# Shaping a nanobody interface against a staphylococcal ComF family protein

The target is a ComF family protein from Staphylococcus, or possibly one domain of it: MVRCIQCNKQFVEPLNAVTIFKPAMIFCKQCEIVWEAVRIRGKTRRCPRCLKLLGADEQMCLDCEWLARNYTLMNQLYSQFQYDGVMKTLLQRYKFDKDVALCEQLAAIISFPKQRYDLIIPIPSPVERDCQRTFNPVRMVLSHLQIRYKAIIVMDYRAKQANLSKSARMQARNPFQIVDDVDLADAQVLLIDDIYTTGLTVHQAAEKLFVRKIRKFDVFTFAR

The starting binder is a 122-residue nanobody: QVQLQESGGGLVQAGGSLRLSCAAAGRNFAILIMGWFRQAPGKEREFVGTMWWLSGRTYYADSVKGRFIISRDNAKNTVYLQMNSLKPEDTAVYYCAALVGSTVTNEKKVYWGQGTQVTVSS

Folding the sequences together gives this model.
């Protein structure tokens, strides 16, 4: 017997033989409705670049406009789900419990863009402790899928400690560094992160890649 | 391309046991789920059981729970179906199926084997 990840009730497995070997994934009927509620649909009015829901008064995505003033924009965000409801719960549980079964389920439901990329680069985890391994939910999924990637972007963890001076909170600083001499000139890059919110994180990471003369980048996230 | 090769089918008396194997062969792929289906004459293909490849977690149809056991050999990309306490109604062509991701294109595809006959005589 399998329990639904949202309601913890017995049900037909979300990826049973009928659902896995057919076009659509089926959860228990109660959970199927909640999964469809968080799916990003093409008919909803959204920014064509970052998929942000646009208000009635927004002709242009204000987040992308602000980012454009400070960064070279991503070409496209690919994300299937809103970071809300059942998807938020799943990702919070996955990241807290580090559960292999949730990793496998996430890996089975996500679809990467079909475009080929010269390099796939995961965004590093923002939290690290001296005596503990760093959990990276993106890298676990990529490793399970056996997708080739290079983890060449790292964070300066000394600058991210909780007791950083009060002066550091005055302005956003780019915490990323590239730790590999790989030639990125004219590369088409896919950046992968777990959640896209305002886009600051991925654009800060991409800023370091443009110093290395990449051509353009796309972003993939589990949720927006 | 991935190919699935089933083996181990045959004739067995009711109450007996049989073990099926299915090997995935090919390049540049990752197995996500493997499992077993069956089709009796004049009936629709039906689910028997599956295994999530990383965790080894299994799921079975009610009709086979407690009698059939799925196991695997990761090194050989092979899934097994141990069928115990066989009944005449278990007679069918048994198919292996796999959800597989390409490590090159990142696409996911379902592959099917050609099937192996299992016949349970009373």
């Amino acid at each position: 017997m399998v329990r639904c990840i949202q309601c913890n009730k017995q049900f037909v497995e979300p990826l049973n033989a009928v659902t896995i070997f057919k076009p659509a994934m089926i959860f228990c009927k109660q959970c199927e409705i909640v999964w469809e509620a968080v799916r990003i649909r093409g008919k909803t009015r959204r920014c064509p670049r970052c998929l942000k829901l646009l208000g009635a008064d927004e002709q242009m995505c204000l987040d992308c406009e602000w980012l454009a003033r400070n960064y070279t924009l991503m070409n496209q965000l690919y994300s299937q789900f809103q970071y809300d409801g059942v998807m938020k719960t799943l990702l919070q549980r996955y990241k807290f419990d580090k559960d292999v079964a949730l990793c496998e389920q996430l890996a089975a439901i996500i679809s990467f863009p079909k475009q080929r990329y010269d390099l796939i680069i995961p965004i590093p985890s923002p939290v690290e402790r001296d005596c503990q391994r760093t959990f990276n939910p993106v890298r676990m999924v990529l490793s399970h899928l056996q997708i080739r990637y290079k983890a060449i972007i790292v964070m300066d963890y000394r600058a991210k400690q909780a007791n950083l001076s009060k002066s550091a909170r005055m302005q956003a600083r780019n915490p990323f560094q590239i730790v590999d001499d790989v030639d990125l000139a004219d590369a088409q890059v896919l950046l992968i992160d777990d959640i896209y919110t305002t886009g600051l994180t991925v654009h800060q990471a991409a800023e370091k890649l443009f110093v290395r003369k990449i051509r353009k980048f796309d972003v993939f996230t589990f949720a927006r | 391309q991935v190919q699935l090769q089933e083996s181990g089918g045959g004739l067995v008396q009711a109450g007996g046991s049989l073990r099926l194997s299915c090997a995935a062969a090919g390049r540049n792929f990752a197995i996500l789920i493997m499992g077993w289906f069956r089709q009796a004459p004049g009936k629709e293909r039906e689910f028997v059981g599956t295994m999530w490849w990383l965790s080894g977690r299994t799921y079975y149809a009610d009709s086979v729970k407690g009698r059939f056991i799925i196991s695997r050999d990761n090194a050989k990309n092979t899934v097994y179906l141990q069928m115990n306490s066989l009944k005449p109604e278990d007679t069918a062509v048994y198919y292996c199926a796999a959800l597989v991701g390409s490590t090159v294109t990142n696409e996911k595809k379902v592959y099917w084997g050609q099937g192996t006959q299992v016949t349970v005589s009373s």

The site includes helical stretches around target Glu104 and Ala108 and around His144 and Leu145, the loops that follow them, and part of the N-terminal region. At the outset, the nanobody's CDR1 loop meets target His144 to Gln146, CDR2 gathers around Glu104, and CDR3 reaches Phe21, Ala108, Phe112 and Ile147. Numbering is sequential along each chain and follows no antibody convention.

All structures and binding outcomes here are computed, and none has been tested by experiment. Each mutant is built from, and compared with, the best design so far, called the parent.

## The CDR3 base and the flanking loops

Ala97Met + Glu107Tyr is predicted to diminish binding sharply. In the parent, binder Ala97 rests against target Phe21, while Glu107 only grazes target Lys114. The mutant cannot be placed reliably on the target. Methionine may be too large for the space beside Phe21, but either substitution could be responsible.

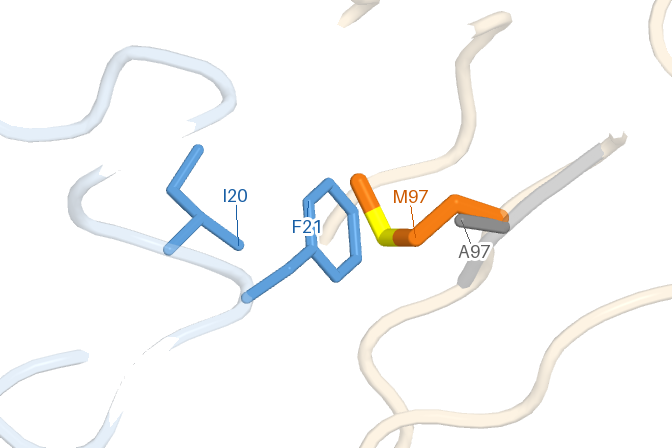
Ala97Met near target Ile20 and Phe21, with the mutant overlaid on the parent's pose, the old side chain gray, the new one orange and target residues blue. These views use one predicted model apiece and draw its polar contacts as dashes; the text follows the consensus of the predictions, so the two can differ.

Thr50Val + Thr103Val is inferior by the score. Binder position 50 trades a glancing contact with target Phe21 for packing against Ile20, and position 103 stays against target Gln146. Each substitution replaces a hydroxyl with a methyl group, but the contacts do not explain the loss.

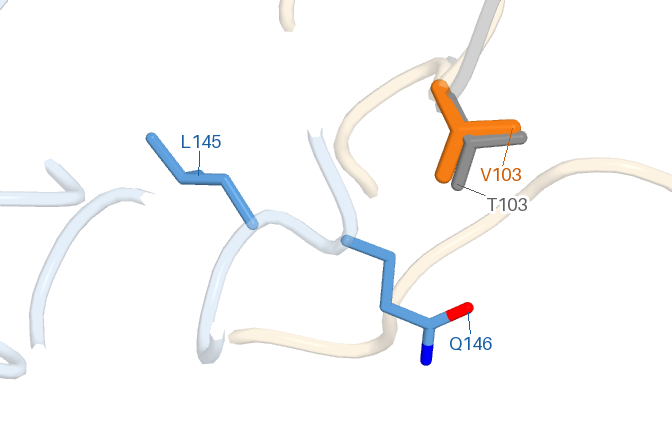
Thr103Val beside target Leu145 and Gln146.

With Leu32His + Ile33Val, the modelled interface deteriorates severely. Binder Leu32 lies against target His144 and Leu145 in the parent, whereas Ile33 has no consistent partner. No dependable pose emerges for the mutant. A polar imidazole may be a poor replacement for leucine on this patch, although the change at 33 could also disturb CDR1.

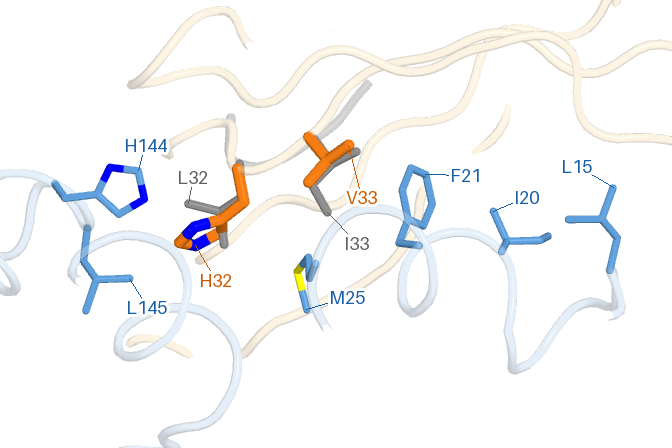
Leu32His + Ile33Val, shown with target residues including Phe21, His144 and Leu145.

Thr50Trp + Lys108Val brings a large predicted loss. The parent's Lys108 touches target Ala108 and donates hydrogen bonds to the backbone of Ala107 and Ile110, where a helix ends. Valine's side chain cannot do this, and tryptophan adds considerable bulk near target Phe21. Either change could explain why the mutant lacks a convincing pose. The starting design remains the parent.

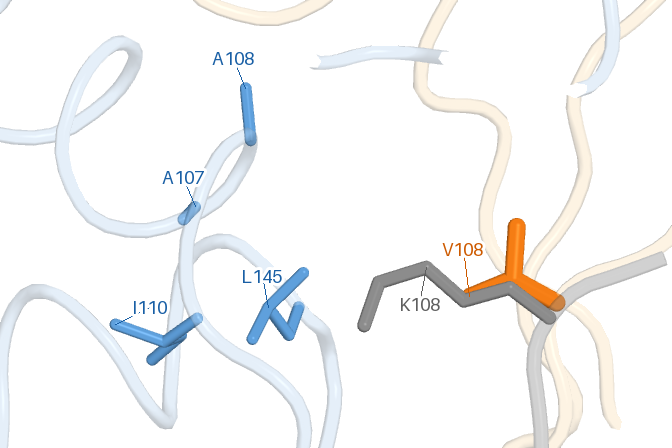
Binder Lys108Val near target Ala107, Ala108 and Ile110.

## The Phe112 patch and its rim

Gly101Phe + Val104Gly is predicted to boost binding and becomes the parent. Neither position had a steady partner before. Now binder Phe101 nestles against target Phe112, Leu145 and Ile147, while Gly104 remains free. Covering this nonpolar patch with a ring is the likeliest benefit, though the substitutions are not tested separately.

Elsewhere, binder Asn106 gives up target Ile147 and hydrogen-bonds to the Pro113 backbone. Binder Phe47 and Glu107 gain packing against target Leu15 and Lys114, respectively.

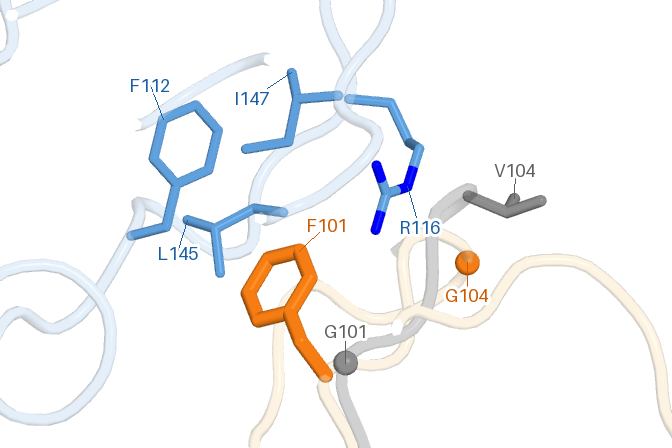
Gly101Phe + Val104Gly with target Phe112, Arg116, Leu145 and Ile147.

Thr103Val alone leaves predicted binding essentially unchanged and is not retained. Valine meets target Gln146 as threonine does, and binder Phe29 gains a backbone hydrogen bond with that residue. The hydroxyl thus seems dispensable. This points to Thr50Val as the cause of the earlier pair's loss, although the parent has since changed.

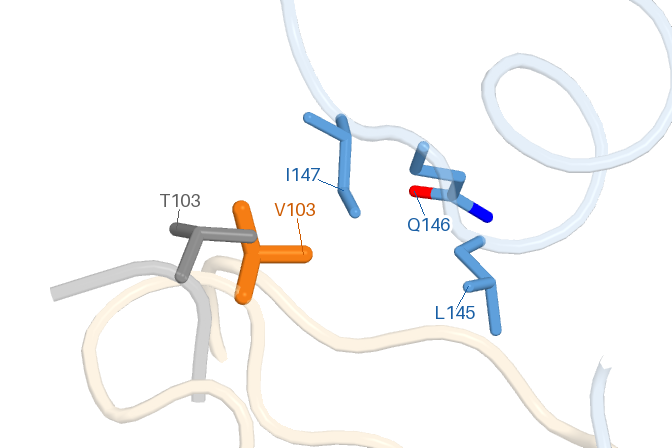
Thr103Val alongside target Leu145, Gln146 and Ile147.

## The Glu104 helix and the N-terminal region

Leu54Arg + Val110Thr is far inferior by the score. Binder Arg54 preserves leucine's contacts with target Glu104 and His144, including the backbone hydrogen bond with Glu104, but loses Val100. Binder Thr110 still meets target Phe21. Both substitutions put polar groups where nonpolar side chains met nonpolar partners, which may account for the loss.

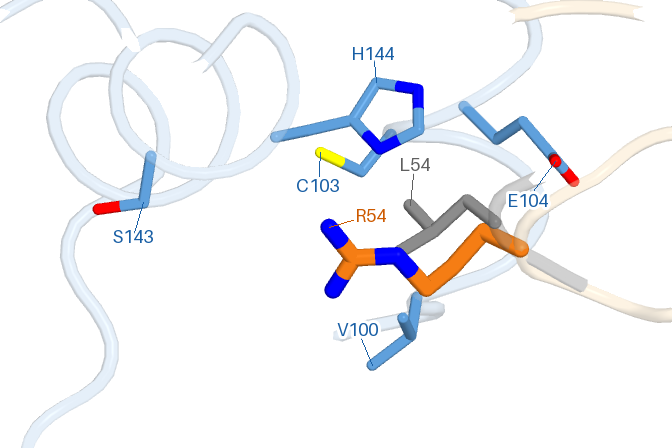
Leu54Arg among target Val100, Cys103, Glu104 and His144.

Leu99Phe yields a predicted gain and is carried forward. Binder Leu99 lay against target Phe21, whereas the new ring reaches Ile26 and Ala108. Framework residues Phe37 and Phe47 lose their respective contacts with target Ile20 and Leu15. The gain belongs to this single substitution, perhaps because a larger side chain better fills the space between the N-terminal region and the helix.

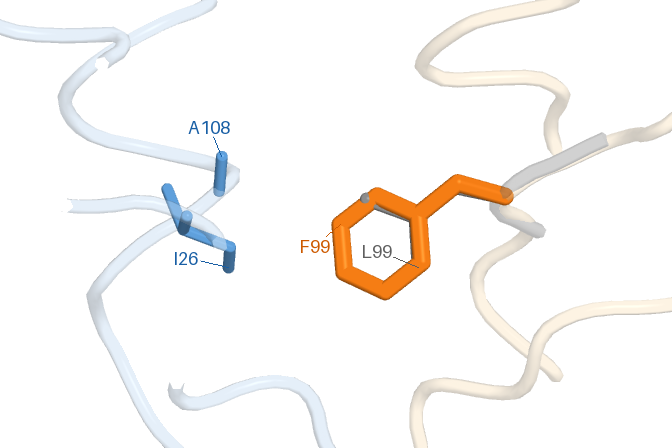
Leu99Phe with target Ile26 and Ala108, the earlier binder overlaid on the new pose.

For Leu32Tyr + Tyr59Leu, predicted binding is greatly reduced. In the parent, Leu32 touches target His144, and Tyr59 lies against target Arg3 and Asn8, hydrogen-bonding to the latter. The mutant's placement is too uncertain to interpret. Leucine lacks tyrosine's hydroxyl, and a ring at 32 may fit poorly, as the histidine mutant also suggests.

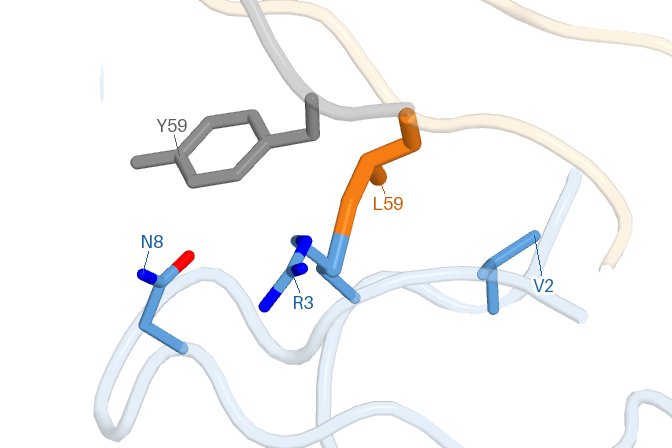
Tyr59Leu beside target Val2, Arg3 and Asn8.

## Around His144 to Ile147

Leu54Asn + Thr103Ser produces a steep predicted loss. Binder Asn54 keeps target Val100, His144 and the backbone hydrogen bond with Glu104, but no longer packs against that glutamate. Ser103 merely brushes target Leu145 and Gln146, and binder Leu32 loses His144. Looser packing at both substituted sites is a plausible cause.

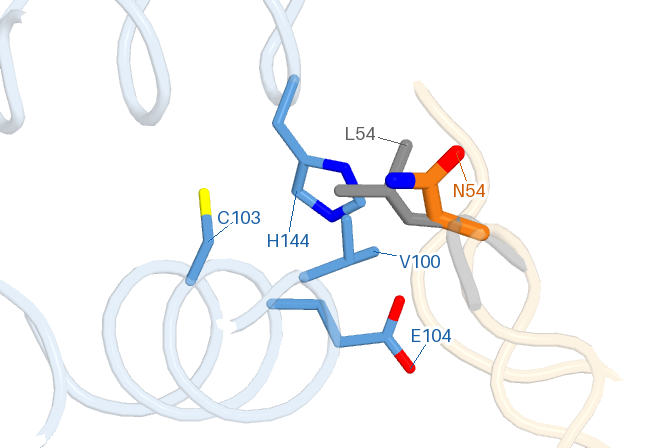
Leu54Asn with target Val100, Cys103, Glu104 and His144.

With Thr103Gln + Gly104Lys, the modelled interface improves, and this mutant becomes the parent. Where threonine simply touched target Gln146, binder Gln103 lies along Gln146 and Ile147 and hydrogen-bonds to the backbone of Leu145 and Gln146. Lys104, like the glycine before it, only skims target Arg116. Binder Leu54 also picks up target Cys103. Glutamine's longer reach and amide group offer the clearest explanation, but lysine may contribute.

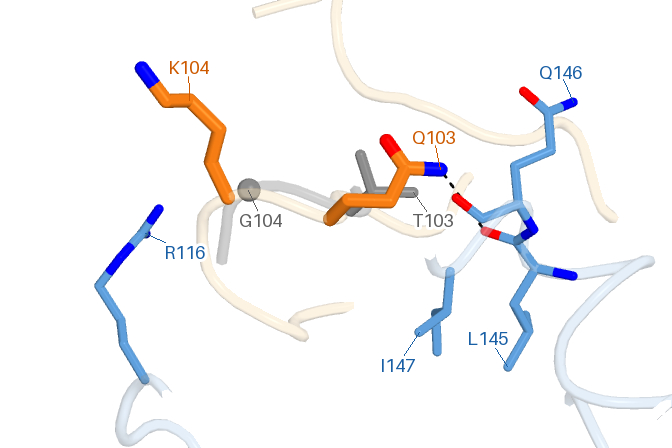
Thr103Gln + Gly104Lys near target Arg116, Leu145, Gln146 and Ile147.

## The aromatic contacts and the CDR1 edge

Trp52Phe + Phe101Tyr is predicted to diminish binding. Binder Trp52 spans target Ile5, Glu104, Gln105 and Ala108, but the smaller phenylalanine keeps only Glu104. Tyr101 retains target Leu145 and Ile147 while losing Phe112, and binder Glu107 no longer packs against target Lys114. Reduced coverage of the helix, a hydroxyl on the nonpolar patch, or both may be at fault.

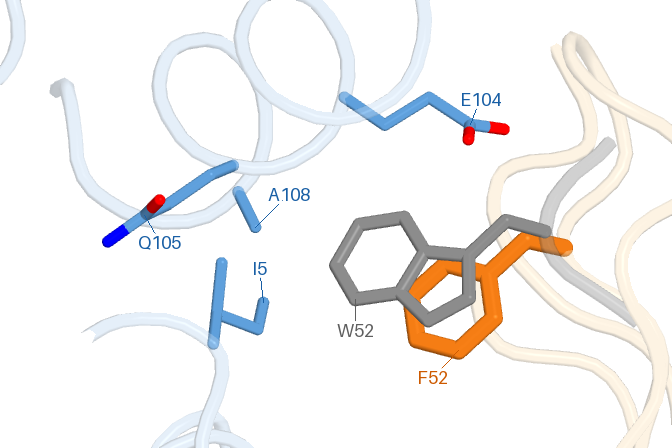
Trp52Phe with target Ile5, Glu104, Gln105 and Ala108.

Tyr59Met + Phe101Lys is markedly inferior by the score. Binder Met59 touches target Val2 in place of Arg3 and Asn8, forfeiting the hydrogen bond. Lys101 keeps target Leu145 and bonds to the backbone of Ala107 and Ile110, but abandons Phe112 and Ile147.

The pose also shifts. Binder Ala30 loses target Gln146, and Trp52 loses Gln105 and Ala108. New contacts from binder Phe37 to target Ala17, and from Asn106 to Ser111 and the Phe112 backbone, apparently cannot compensate.

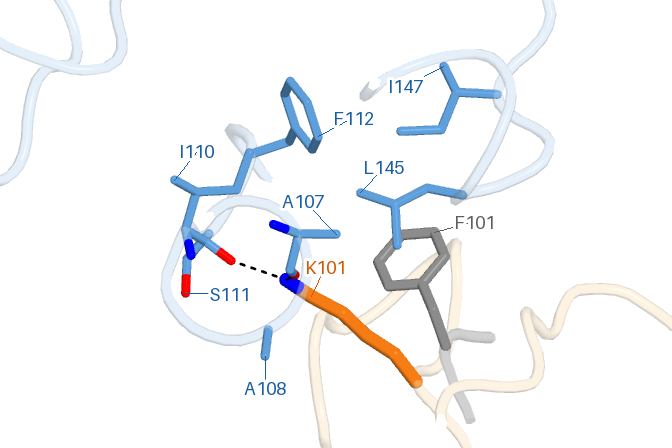
Phe101Lys amid target Ala107, Ile110, Phe112, Leu145 and Ile147.

Phe99Tyr + Val110Ala is about level with the parent by the score and is not kept. In this parent, Phe99 only grazes target Ala108, and Val110 rests on target Pro23. In the mutant, Tyr99 meets Phe21 and Pro23, and binder Ala110 and Trp112 also touch Phe21, while binder Arg57 loses target Ala101. This region seems to accept alternative packing arrangements.

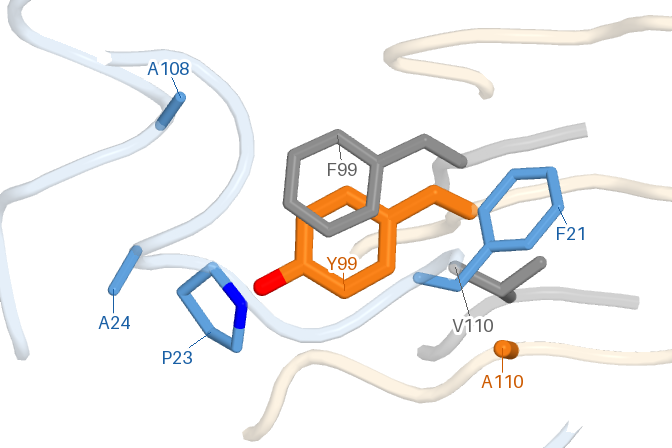
Phe99Tyr + Val110Ala near target Phe21, Pro23 and Ala108.

Ala30Gly causes a large predicted loss and is discarded. Binder Ala30 sits against target Leu145 and Gln146, which glycine scarcely reaches. Removing a single methyl group probably costs close packing, and glycine may also make CDR1 more flexible.

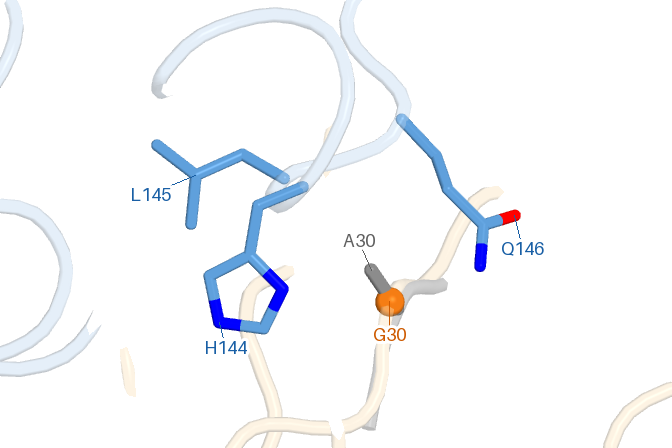
Ala30Gly beside target His144, Leu145 and Gln146.

## The interface as a whole

The best design carries Leu99Phe + Gly101Phe + Thr103Gln + Val104Lys. It is far superior to the start by the score, and its interface is predicted with confidence.

Its sequence is: QVQLQESGGGLVQAGGSLRLSCAAAGRNFAILIMGWFRQAPGKEREFVGTMWWLSGRTYYADSVKGRFIISRDNAKNTVYLQMNSLKPEDTAVYYCAAFVFSQKTNEKKVYWGQGTQVTVSS

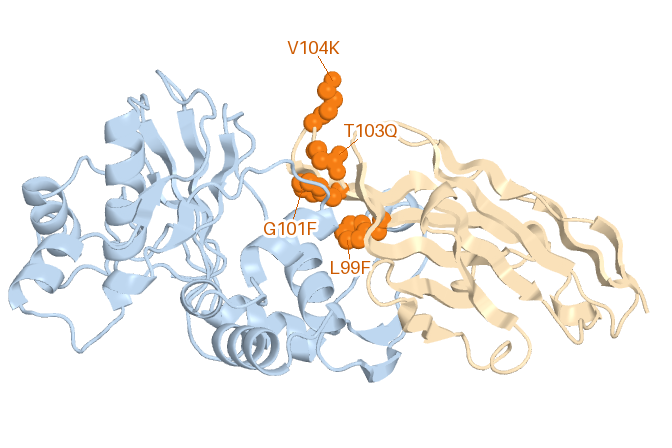
The final complex, with the target pale blue, the binder pale orange and side chains that differ from the start as orange spheres.

The predictions favor a binder that covers nonpolar patches and hydrogen-bonds to the exposed backbone beside them. In CDR3, this means phenylalanine at 101 against target Phe112, Leu145 and Ile147, glutamine at 103 reaching the Leu145 and Gln146 backbone, and lysine at 108 at the helix end. In CDR2, they favor a broad tryptophan at 52 and a nonpolar leucine at 54 around target Glu104, with tyrosine at 59 bonding to Asn8. These preferences, like that for leucine at 32, are inferred from paired substitutions.

Single substitutions give firmer support to alanine over glycine at binder position 30 and phenylalanine over leucine at 99. The models argue against trimming Ala30 and, less directly, against rings at 32, polar residues at 54, a hydroxyl or charge at 101, added bulk at 97, and replacing Thr50.